A nanobody against bacterial single-stranded DNA-binding protein

The binder covered a surface of bacterial single-stranded DNA-binding protein made largely of beta strands, with loops at its edges. Exposed aromatic and aliphatic side chains lay there among arginines, lysines and acidic residues. All structures and binding effects described here came from prediction, and none was measured at the bench.

Target sequence: MRGYSKVIIMGNLTRDPELKYLPSGTAVTSFTVAVSRNYVLQSGEQREETSFFSVIVWGKQAENCNQFLKKGSPVFVDGRLRQRSWEDKDGQRRSVVEIVGFTVQFLGGRPSPEQEFEEQEEIPLPEEELPF

Starting nanobody: QVQLQESGGGLVQPGGSLRLSCAASGLELALYDASWYRQAPGKERELVATTRAQTGSTQYADSVKGRFTISRDNAKNTVSLQMNSLKPEDTAVYYCNLREATFVFEREYWGQGTQVTVSS

Here is the predicted structure of the unmutated complex.
């Protein structure tokens, strides 16, 4: 059976994005989104819970995210989950579940005039066409 | 801008206890695997304990199992190492290490270290 995962988050970047280029030349950008919610305790006291999610984007979107997002930027992310496991430089097994962004919408900034960004086909098939 | 500040080291007699703390700023600890390393004079730095960001699982060096406990408090952005039944062999500078749990961008940060001395 072919699997499926979907993640939608909205929040603010906690720091500037980081961009790298892989040996293939493909751009990859990582950023962290803070997602907060407010709730009221039975005592009537208001509380805020903040969760932090790492988002990875590739290709043209990676370059656009790195160019136009910065610490504090509001963002909407539509993507999927991906699990990765590897052995680090010290021989320790590492594992992570990360969000792969398919669509990233910039909620607070104006795009550069040279960077016309259109939101279209959000989802390629999430399967074996992994760029990395 | 990222800073890790260790504290809690000192001089203690064999059999005693110390609690080390690592306060992180400039990052979200919930996204980092956290470890304590130590380096005794003339020795290579060695891994003491690790706690994983996403699973919370812990790993310990054989020499400290049962005596040391690593813990984290993501809300306070702190990592701690409770060290019980200390031995002279535990004398070292102890370093906090954070390694981001992402595959491509494995960001890593080190504290400046705190001295632990176990002697009578």
């Amino acid at each position: 059976m072919r699997g499926y995962s979907k993640v939608i988050i909205m929040g603010n970047l906690t720091r500037d994005p980081e961009l790298k280029y892989l040996p293939s030349g493909t751009a990859v950008t990582s950023f962290t989104v803070a997602v907060s919610r407010n709730y009221v305790l039975q005592s009537g006291e208001q509380r805020e819970e903040t969760s932090f999610f790492s988002v990875i984007v590739w290709g043209k979107q990676a370059e656009n995210c790195n160019q136009f997002l910065k610490k504090g930027s509001p963002v909407f992310v539509d993507g999927r989950l991906r699990q990765r496991s590897w052995e680090d430089k010290d021989g320790q097994r590492r594992s992570v579940v990360e969000i792969v962004g398919f669509t990233v919408q910039f909620l607070g900034g104006r795009p550069s005039p040279e960077q016309e960004f259109e939101e279209q086909e959000e989802i390629p098939l999430p399967e074996e066409e992994l760029p990395f | 801008q990222v800073q890790l500040q260790e504290s809690g080291g000192g001089l203690v007699q064999p059999g005693g206890s110390l609690r080390l703390s690592c306060a992180a700023s400039g990052l979200e600890l919930a996204l980092y695997d956290a470890s304590w390393y130590r380096q005794a004079p003339g020795k290579e730095r060695e891994l003491v304990a690790t706690t994983r960001a996403q699973t919370g699982s812990t790993q310990y060096a054989d020499s400290v199992k049962g005596r040391f406990t690593i813990s984290r408090d993501n809300a306070k952005n702190t990592v701690s190492l409770q060290m019980n039944s200390l031995k002279p062999e535990d004398t070292a500078v102890y370093y906090c290490n954070l390694r981001e749990a992402t595959f491509v961008f494995e960001r890593e940060y080190w504290g400046q270290g705190t001295q632990v001395t176990v002697s009578s």

Numbering runs sequentially along each chain rather than following an antibody scheme. Replacements always refer to the binder. Each candidate was built on and compared with the template, meaning the best design up to that point.

At the start, CDR1 lay against the target's T14, R15, T32 and F52, and CDR2 ran beside target residues R93 to V97. CDR3 reached from the target's E18 and K20 across to its R84, W86 and the charged turn at D88 to D90.

When R52Y and Q54F in CDR2 were introduced with E108W in CDR3, the predicted verdict was a large impairment. Binder R52 and Q54 had hydrogen-bonded to the target backbone at R93 and V97, and binder E108 had paired with target K89. With aromatics in place of these polar groups, the model could not place the binder reliably, leaving the responsible change unknown.

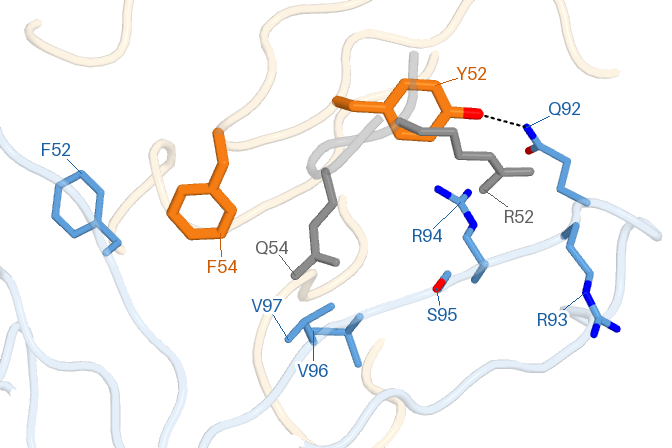
R52Y and Q54F near target R93, R94, V96 and V97, with old side chains in gray, new ones in orange and target residues in blue. These views use one predicted model apiece and draw its polar contacts as dashes; the text counts only contacts that most of the models share.

Think of L31I in CDR1, with R99Y and F103Y in CDR3, as a predicted upgrade. Binder R99 had formed salt bridges with target D88 and D90, but sat close to the like charges of K89 and R94. Tyrosine lay against target W86 and R94 and hydrogen-bonded to W86, plausibly a better match for an aromatic beside a cation. The ring at binder 103 moved from target R84 and W86 to V28, I56 and W58, adding hydrogen bonds to E98 and the backbone of E128. Binder I31 kept target F52 but let go of T32. The three were carried forward together as the template.

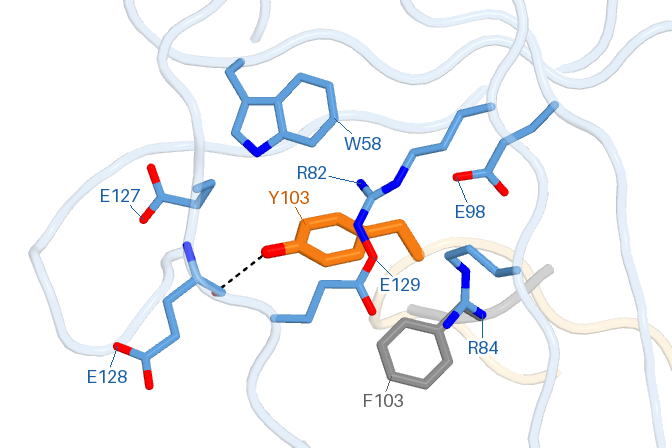
F103Y with target W58, R84, E98, E128 and E129.

The form carrying E100I, Y103S and V104I, all in CDR3, was predicted to grip less tightly. Binder I100 could not maintain the salt bridge to target R15. Serine at 103 hydrogen-bonded to target R82 and E98 but gave up the ring's packing on V28, I56 and W58. Although binder I104 lay against target K20, V28 and S30, its neighbor F105 lost contacts there. The new polar bonds apparently did not repay these losses.

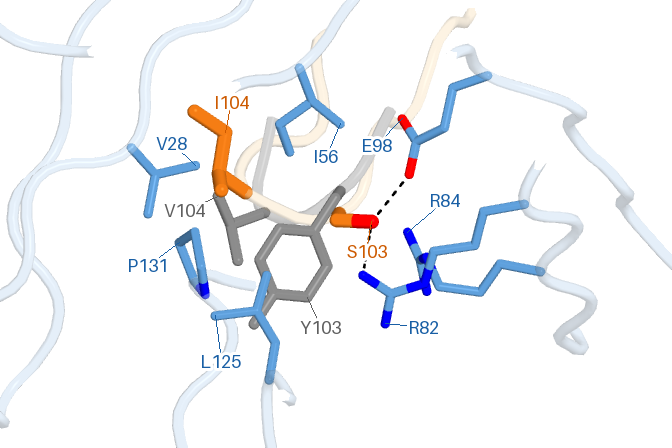
Y103S and V104I with target V28, I56, R82 and E98.

The CDR3 combination E100I, V104Y and F105G was annotated as strongly affinity-reducing in the prediction. Binder F105 had covered target E18 to K20 and V28 to S30, and the backbone of binder V104 had bonded to K20. Glycine removed the ring and probably loosened the loop, while the bridge from binder E100 to target R15 also went. No dependable binding arrangement emerged.

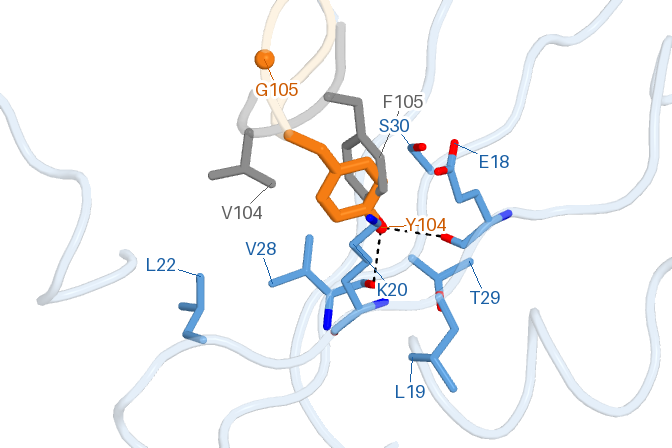
V104Y and F105G with target E18, L19, K20, V28 and S30.

With Y99R, F105L and E106D in CDR3, the computed verdict was impairment. Arginine at 99 lost the tyrosine's hold on target W86 and again approached the positive K89 and R94. Binder L105 reached only target E18, although binder V104 took up part of the vacated surface. Position 106 made no lasting contact with either acid, so the other two replacements seemed the likelier causes.

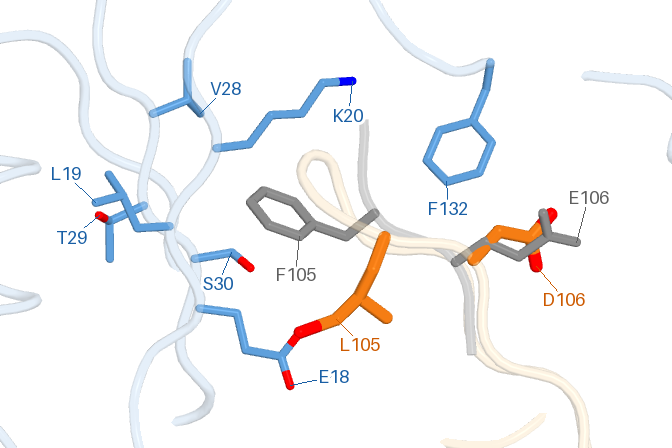
F105L and E106D with target E18, K20, V28 and S30.

I31Q in CDR1, with E100Q and T102P in CDR3, came out as a neutral set for predicted binding. Binder Q31 touched target T32 and F52 and hydrogen-bonded to the F52 backbone. Binder Q100 only grazed target R15, and proline gave up the bonds from binder T102 to target S30 and R84. Either the gain offset the losses or those bonds mattered little. The template was unchanged.

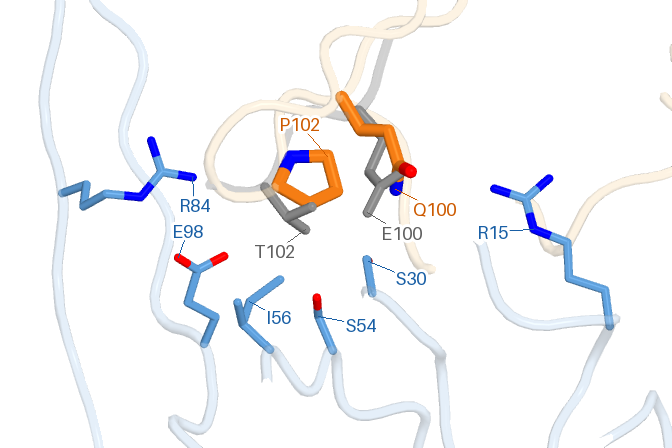
T102P and E100Q with target R15, S30, R84 and E98.

The binder bearing S35D in CDR1 and R107G in CDR3 held the target less tightly in the model. Binder 35 went from brushing target Q92 to a salt bridge with R94. Glycine, however, removed the packing of binder R107 on target R15 and its bridge to E18. Binder V104 and F105 also rearranged around target K20, so a more flexible loop may have contributed.

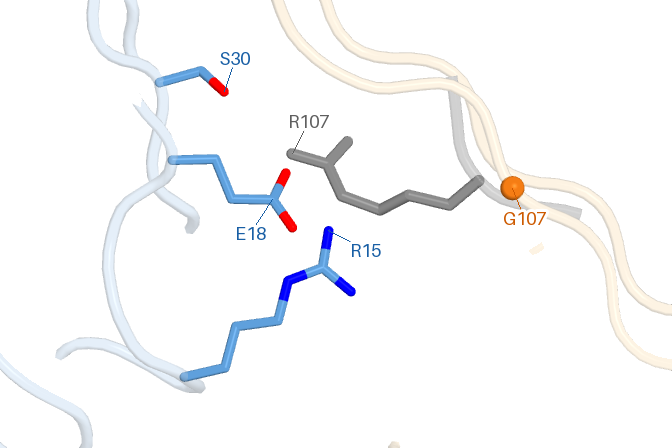
R107G with target R15, E18 and S30.

For Y99E, Y103F and R107K in CDR3, the prediction was a steep loss of affinity. Glutamate removed the ring lying on target W86 and R94 and put an acid near the target's acidic D88 and D90. Phenylalanine lacked the hydroxyl of binder Y103, while lysine kept the charge that had paired with target E18. The model settled on no trustworthy complex, so these effects could not be separated.

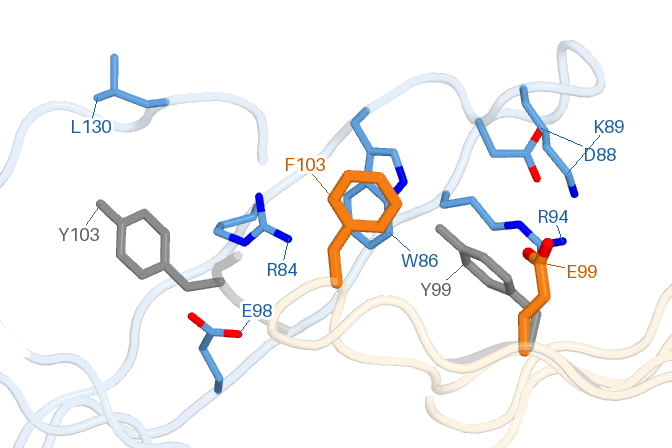
Y103F and Y99E overlaid on the template's pose, with target R84, W86, D88, R94 and E98.

Introducing R52N in CDR2 with Y103F and F105L in CDR3 brought a large predicted impairment. The shorter asparagine lost the hydrogen bonds from binder R52 to target Q92 and the R93 backbone, and the pose shifted. Binder F103 took over the patch around target K20 and V28 formerly covered by F105, while binder L105 moved to target W86. The arginine may have helped hold the binder in register, despite its proximity to target R94.

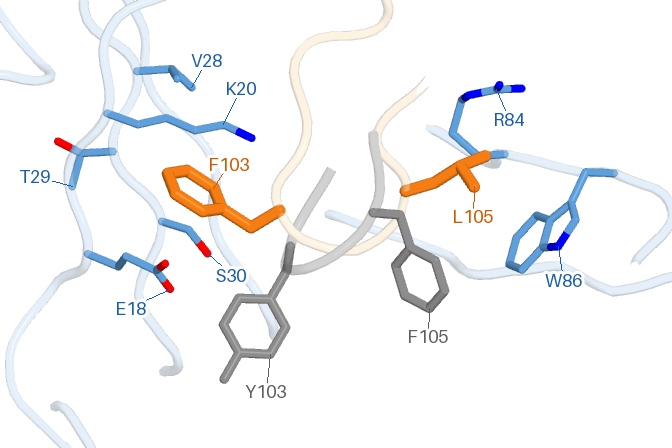
Y103F and F105L with target E18, K20, V28 and W86, the template overlaid on the candidate's pose.

Q54F in CDR2 with T102H in CDR3 amounted to a modelled downgrade. Binder Q54 had rested on target V96 and V97 and bonded to the V97 backbone, whereas phenylalanine merely skimmed target F52. Histidine traded the hydrogen bonds of binder T102 for packing on target S54, I56, V96 and E98. Since a candidate with proline at 102 had lost those bonds without net harm, the missing glutamine or the histidine's bulk seemed the better explanation.

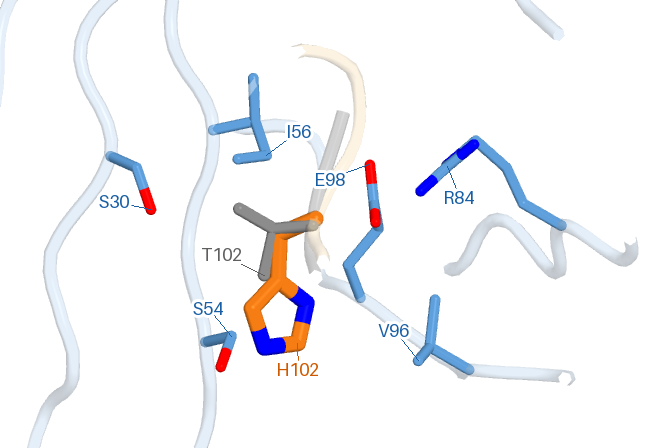
T102H with target S30, S54, I56, V96 and E98.

The form with E28D in CDR1 and A101D and R107Q in CDR3 was predicted to grip more tightly. Binder D101 kept the alanine's contact with target W86 and added a salt bridge and a backbone hydrogen bond to R84. This was the most plausible source of the gain, though it was not tested alone. Binder D28 retained target F52 but lost T14, and binder Q107 released target R15 and E18. The loop also resettled, with the backbone bond to target K20 passing from binder V104 to Y103. This candidate became the template.

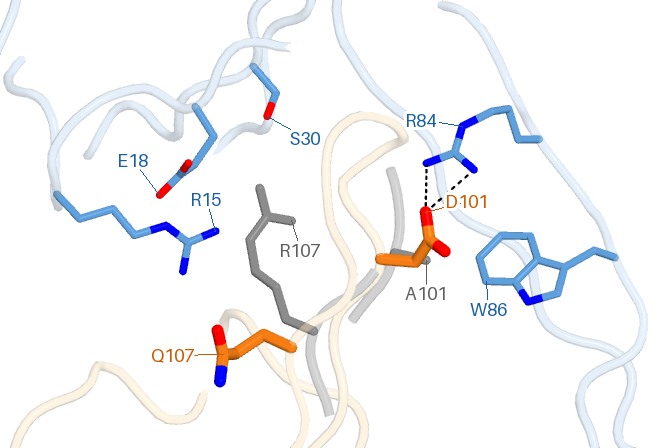
A101D and R107Q with target R15, E18, R84 and W86.

D28E and I31L in CDR1, with Y99E in CDR3, were computed to be strongly affinity-reducing. No reliable placement was found. The CDR1 replacements, both beside target F52, only restored starting residues that had been compatible with a defined complex. Suspicion therefore fell on the glutamate, which again displaced the tyrosine packed against target R94.

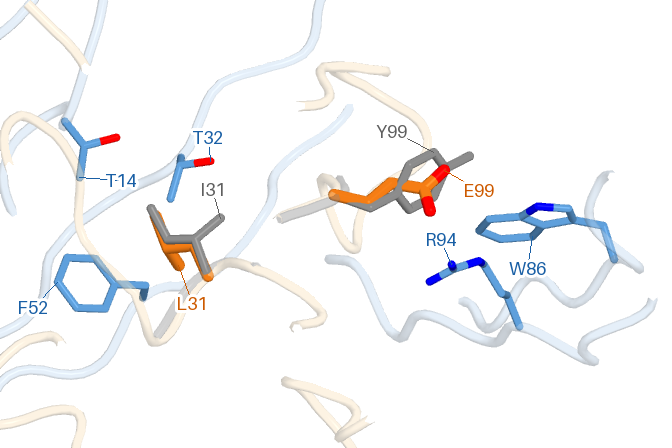
I31L and Y99E overlaid on the template's pose, with target T32, F52, W86 and R94.

When Y32T and D33W in CDR1 were combined with E108W in CDR3, the modelled verdict was severe impairment. Binder Y32 had hydrogen-bonded to target R15 and binder D33 had paired with target R94, while binder E108 had only a glancing contact with target K89. Removing the partners of those arginines may explain why the complex became uncertain, although E108W had also appeared in an earlier candidate that fared as badly.

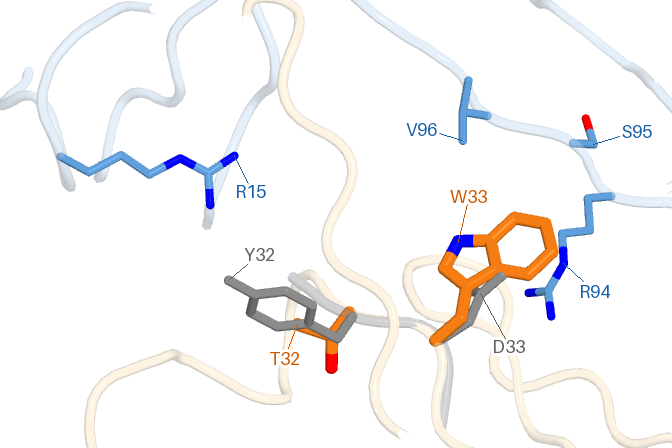
D33W and Y32T overlaid on the template's pose, with target R15, R94 and V96.

Think of T102F, Y103E and F105L in CDR3 as a major predicted downgrade. Phenylalanine could not reproduce the hydrogen bond from binder T102 to target S30. Glutamate put a charge where binder Y103 had covered target V28, I56 and R84, a partly hydrophobic site. Binder F105 had by then packed only on target E18, so its replacement probably mattered less, but the model gave no credible pose to check this against.

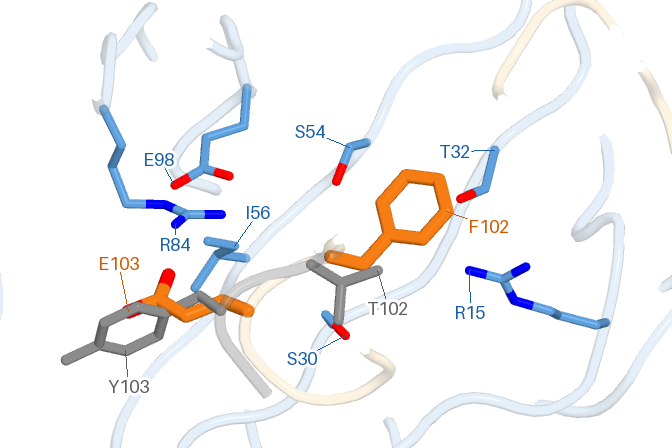
Y103E and T102F overlaid on the template's pose, with target S30, I56, R84 and E98.

The binder with F105R and Q107R in CDR3 was expected to grip more tightly. Arginine at 105 kept the packing on target E18 and added a salt bridge to it. Binder R107, unlike the glutamine, also paired with E18 and lay against target R15 despite their like charge. With binder V104 covering the neighboring strands, a ring at 105 was apparently dispensable, and a cation suited the acid it faced. Both replacements entered the template.

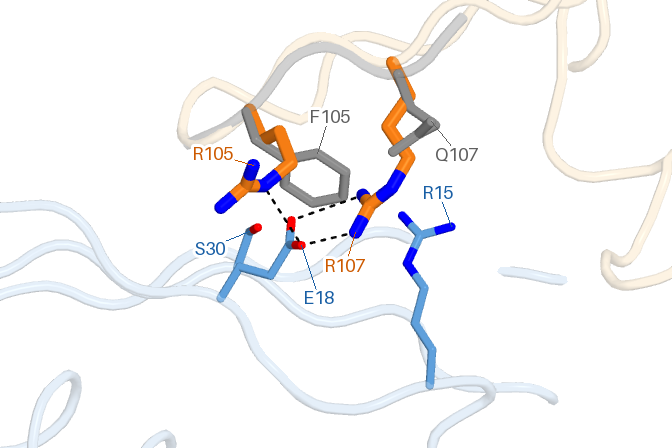
F105R and Q107R with target R15, E18 and S30.

The prediction marked T50S in CDR2, with Y99D and Y103V in CDR3, as sharply affinity-reducing. Serine could in principle have kept the hydrogen bond from binder T50 to target Q92. The other replacements removed one ring from target W86 and R94 and another from target K20, V28, I56 and R84. Those losses were the likelier reason that the binder found no well-defined position.

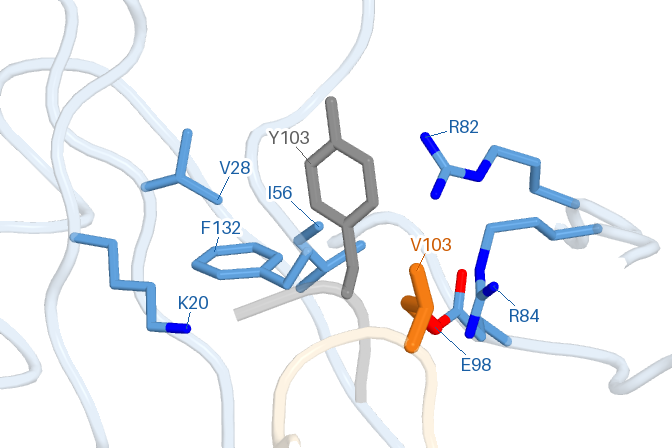
Y103V with target K20, V28, I56 and R84.

The best design overall was the one produced by F105R and Q107R. It differed from the start by E28D, L31I, R99Y, A101D, F103Y and F105R, and was predicted to bind far better, with a confidently modelled interface.

Final nanobody: QVQLQESGGGLVQPGGSLRLSCAASGLDLAIYDASWYRQAPGKERELVATTRAQTGSTQYADSVKGRFTISRDNAKNTVSLQMNSLKPEDTAVYYCNLYEDTYVREREYWGQGTQVTVSS

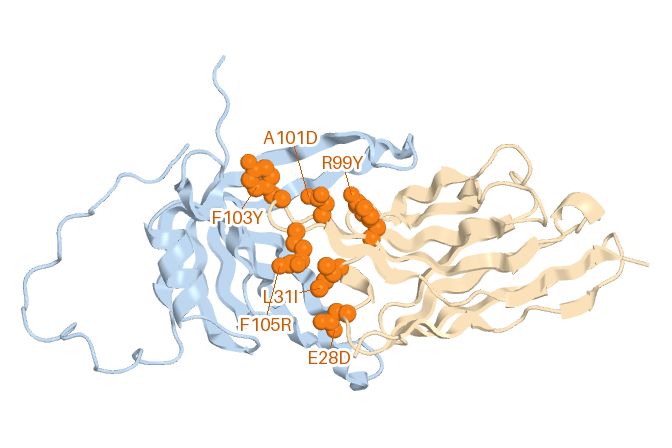
The final complex, with the target in pale blue, the binder in pale orange and side chains that differ from the start as orange spheres.

The predictions favored an interface centered on CDR3, with tyrosine at binder 99 against target W86 and R94 and tyrosine at binder 103 over target V28, I56 and R84. Around these rings they favored aspartate at binder 101 for target R84, valine at binder 104 on the strands bearing target K20 and V28, and arginines at binder 105 and 107 for target E18, although the one at 107 was not indispensable. The best design also kept binder Y32 and D33 as partners for target R15 and R94, and binder R52 and Q54 for hydrogen bonds to the target backbone. Binder 31 accepted an aliphatic residue or glutamine beside target F52, and binder 100 tolerated the loss of its charge to glutamine.

The predictions disfavored candidates with an acid or arginine at binder 99, a small or acidic residue at 103, isoleucine at 100, or leucine or glycine at 105. They also disfavored those with aromatics replacing the polar residues at binder 33, 52, 54, 102 or 108. Because every replacement came in a group, these preferences remain inferences from combinations.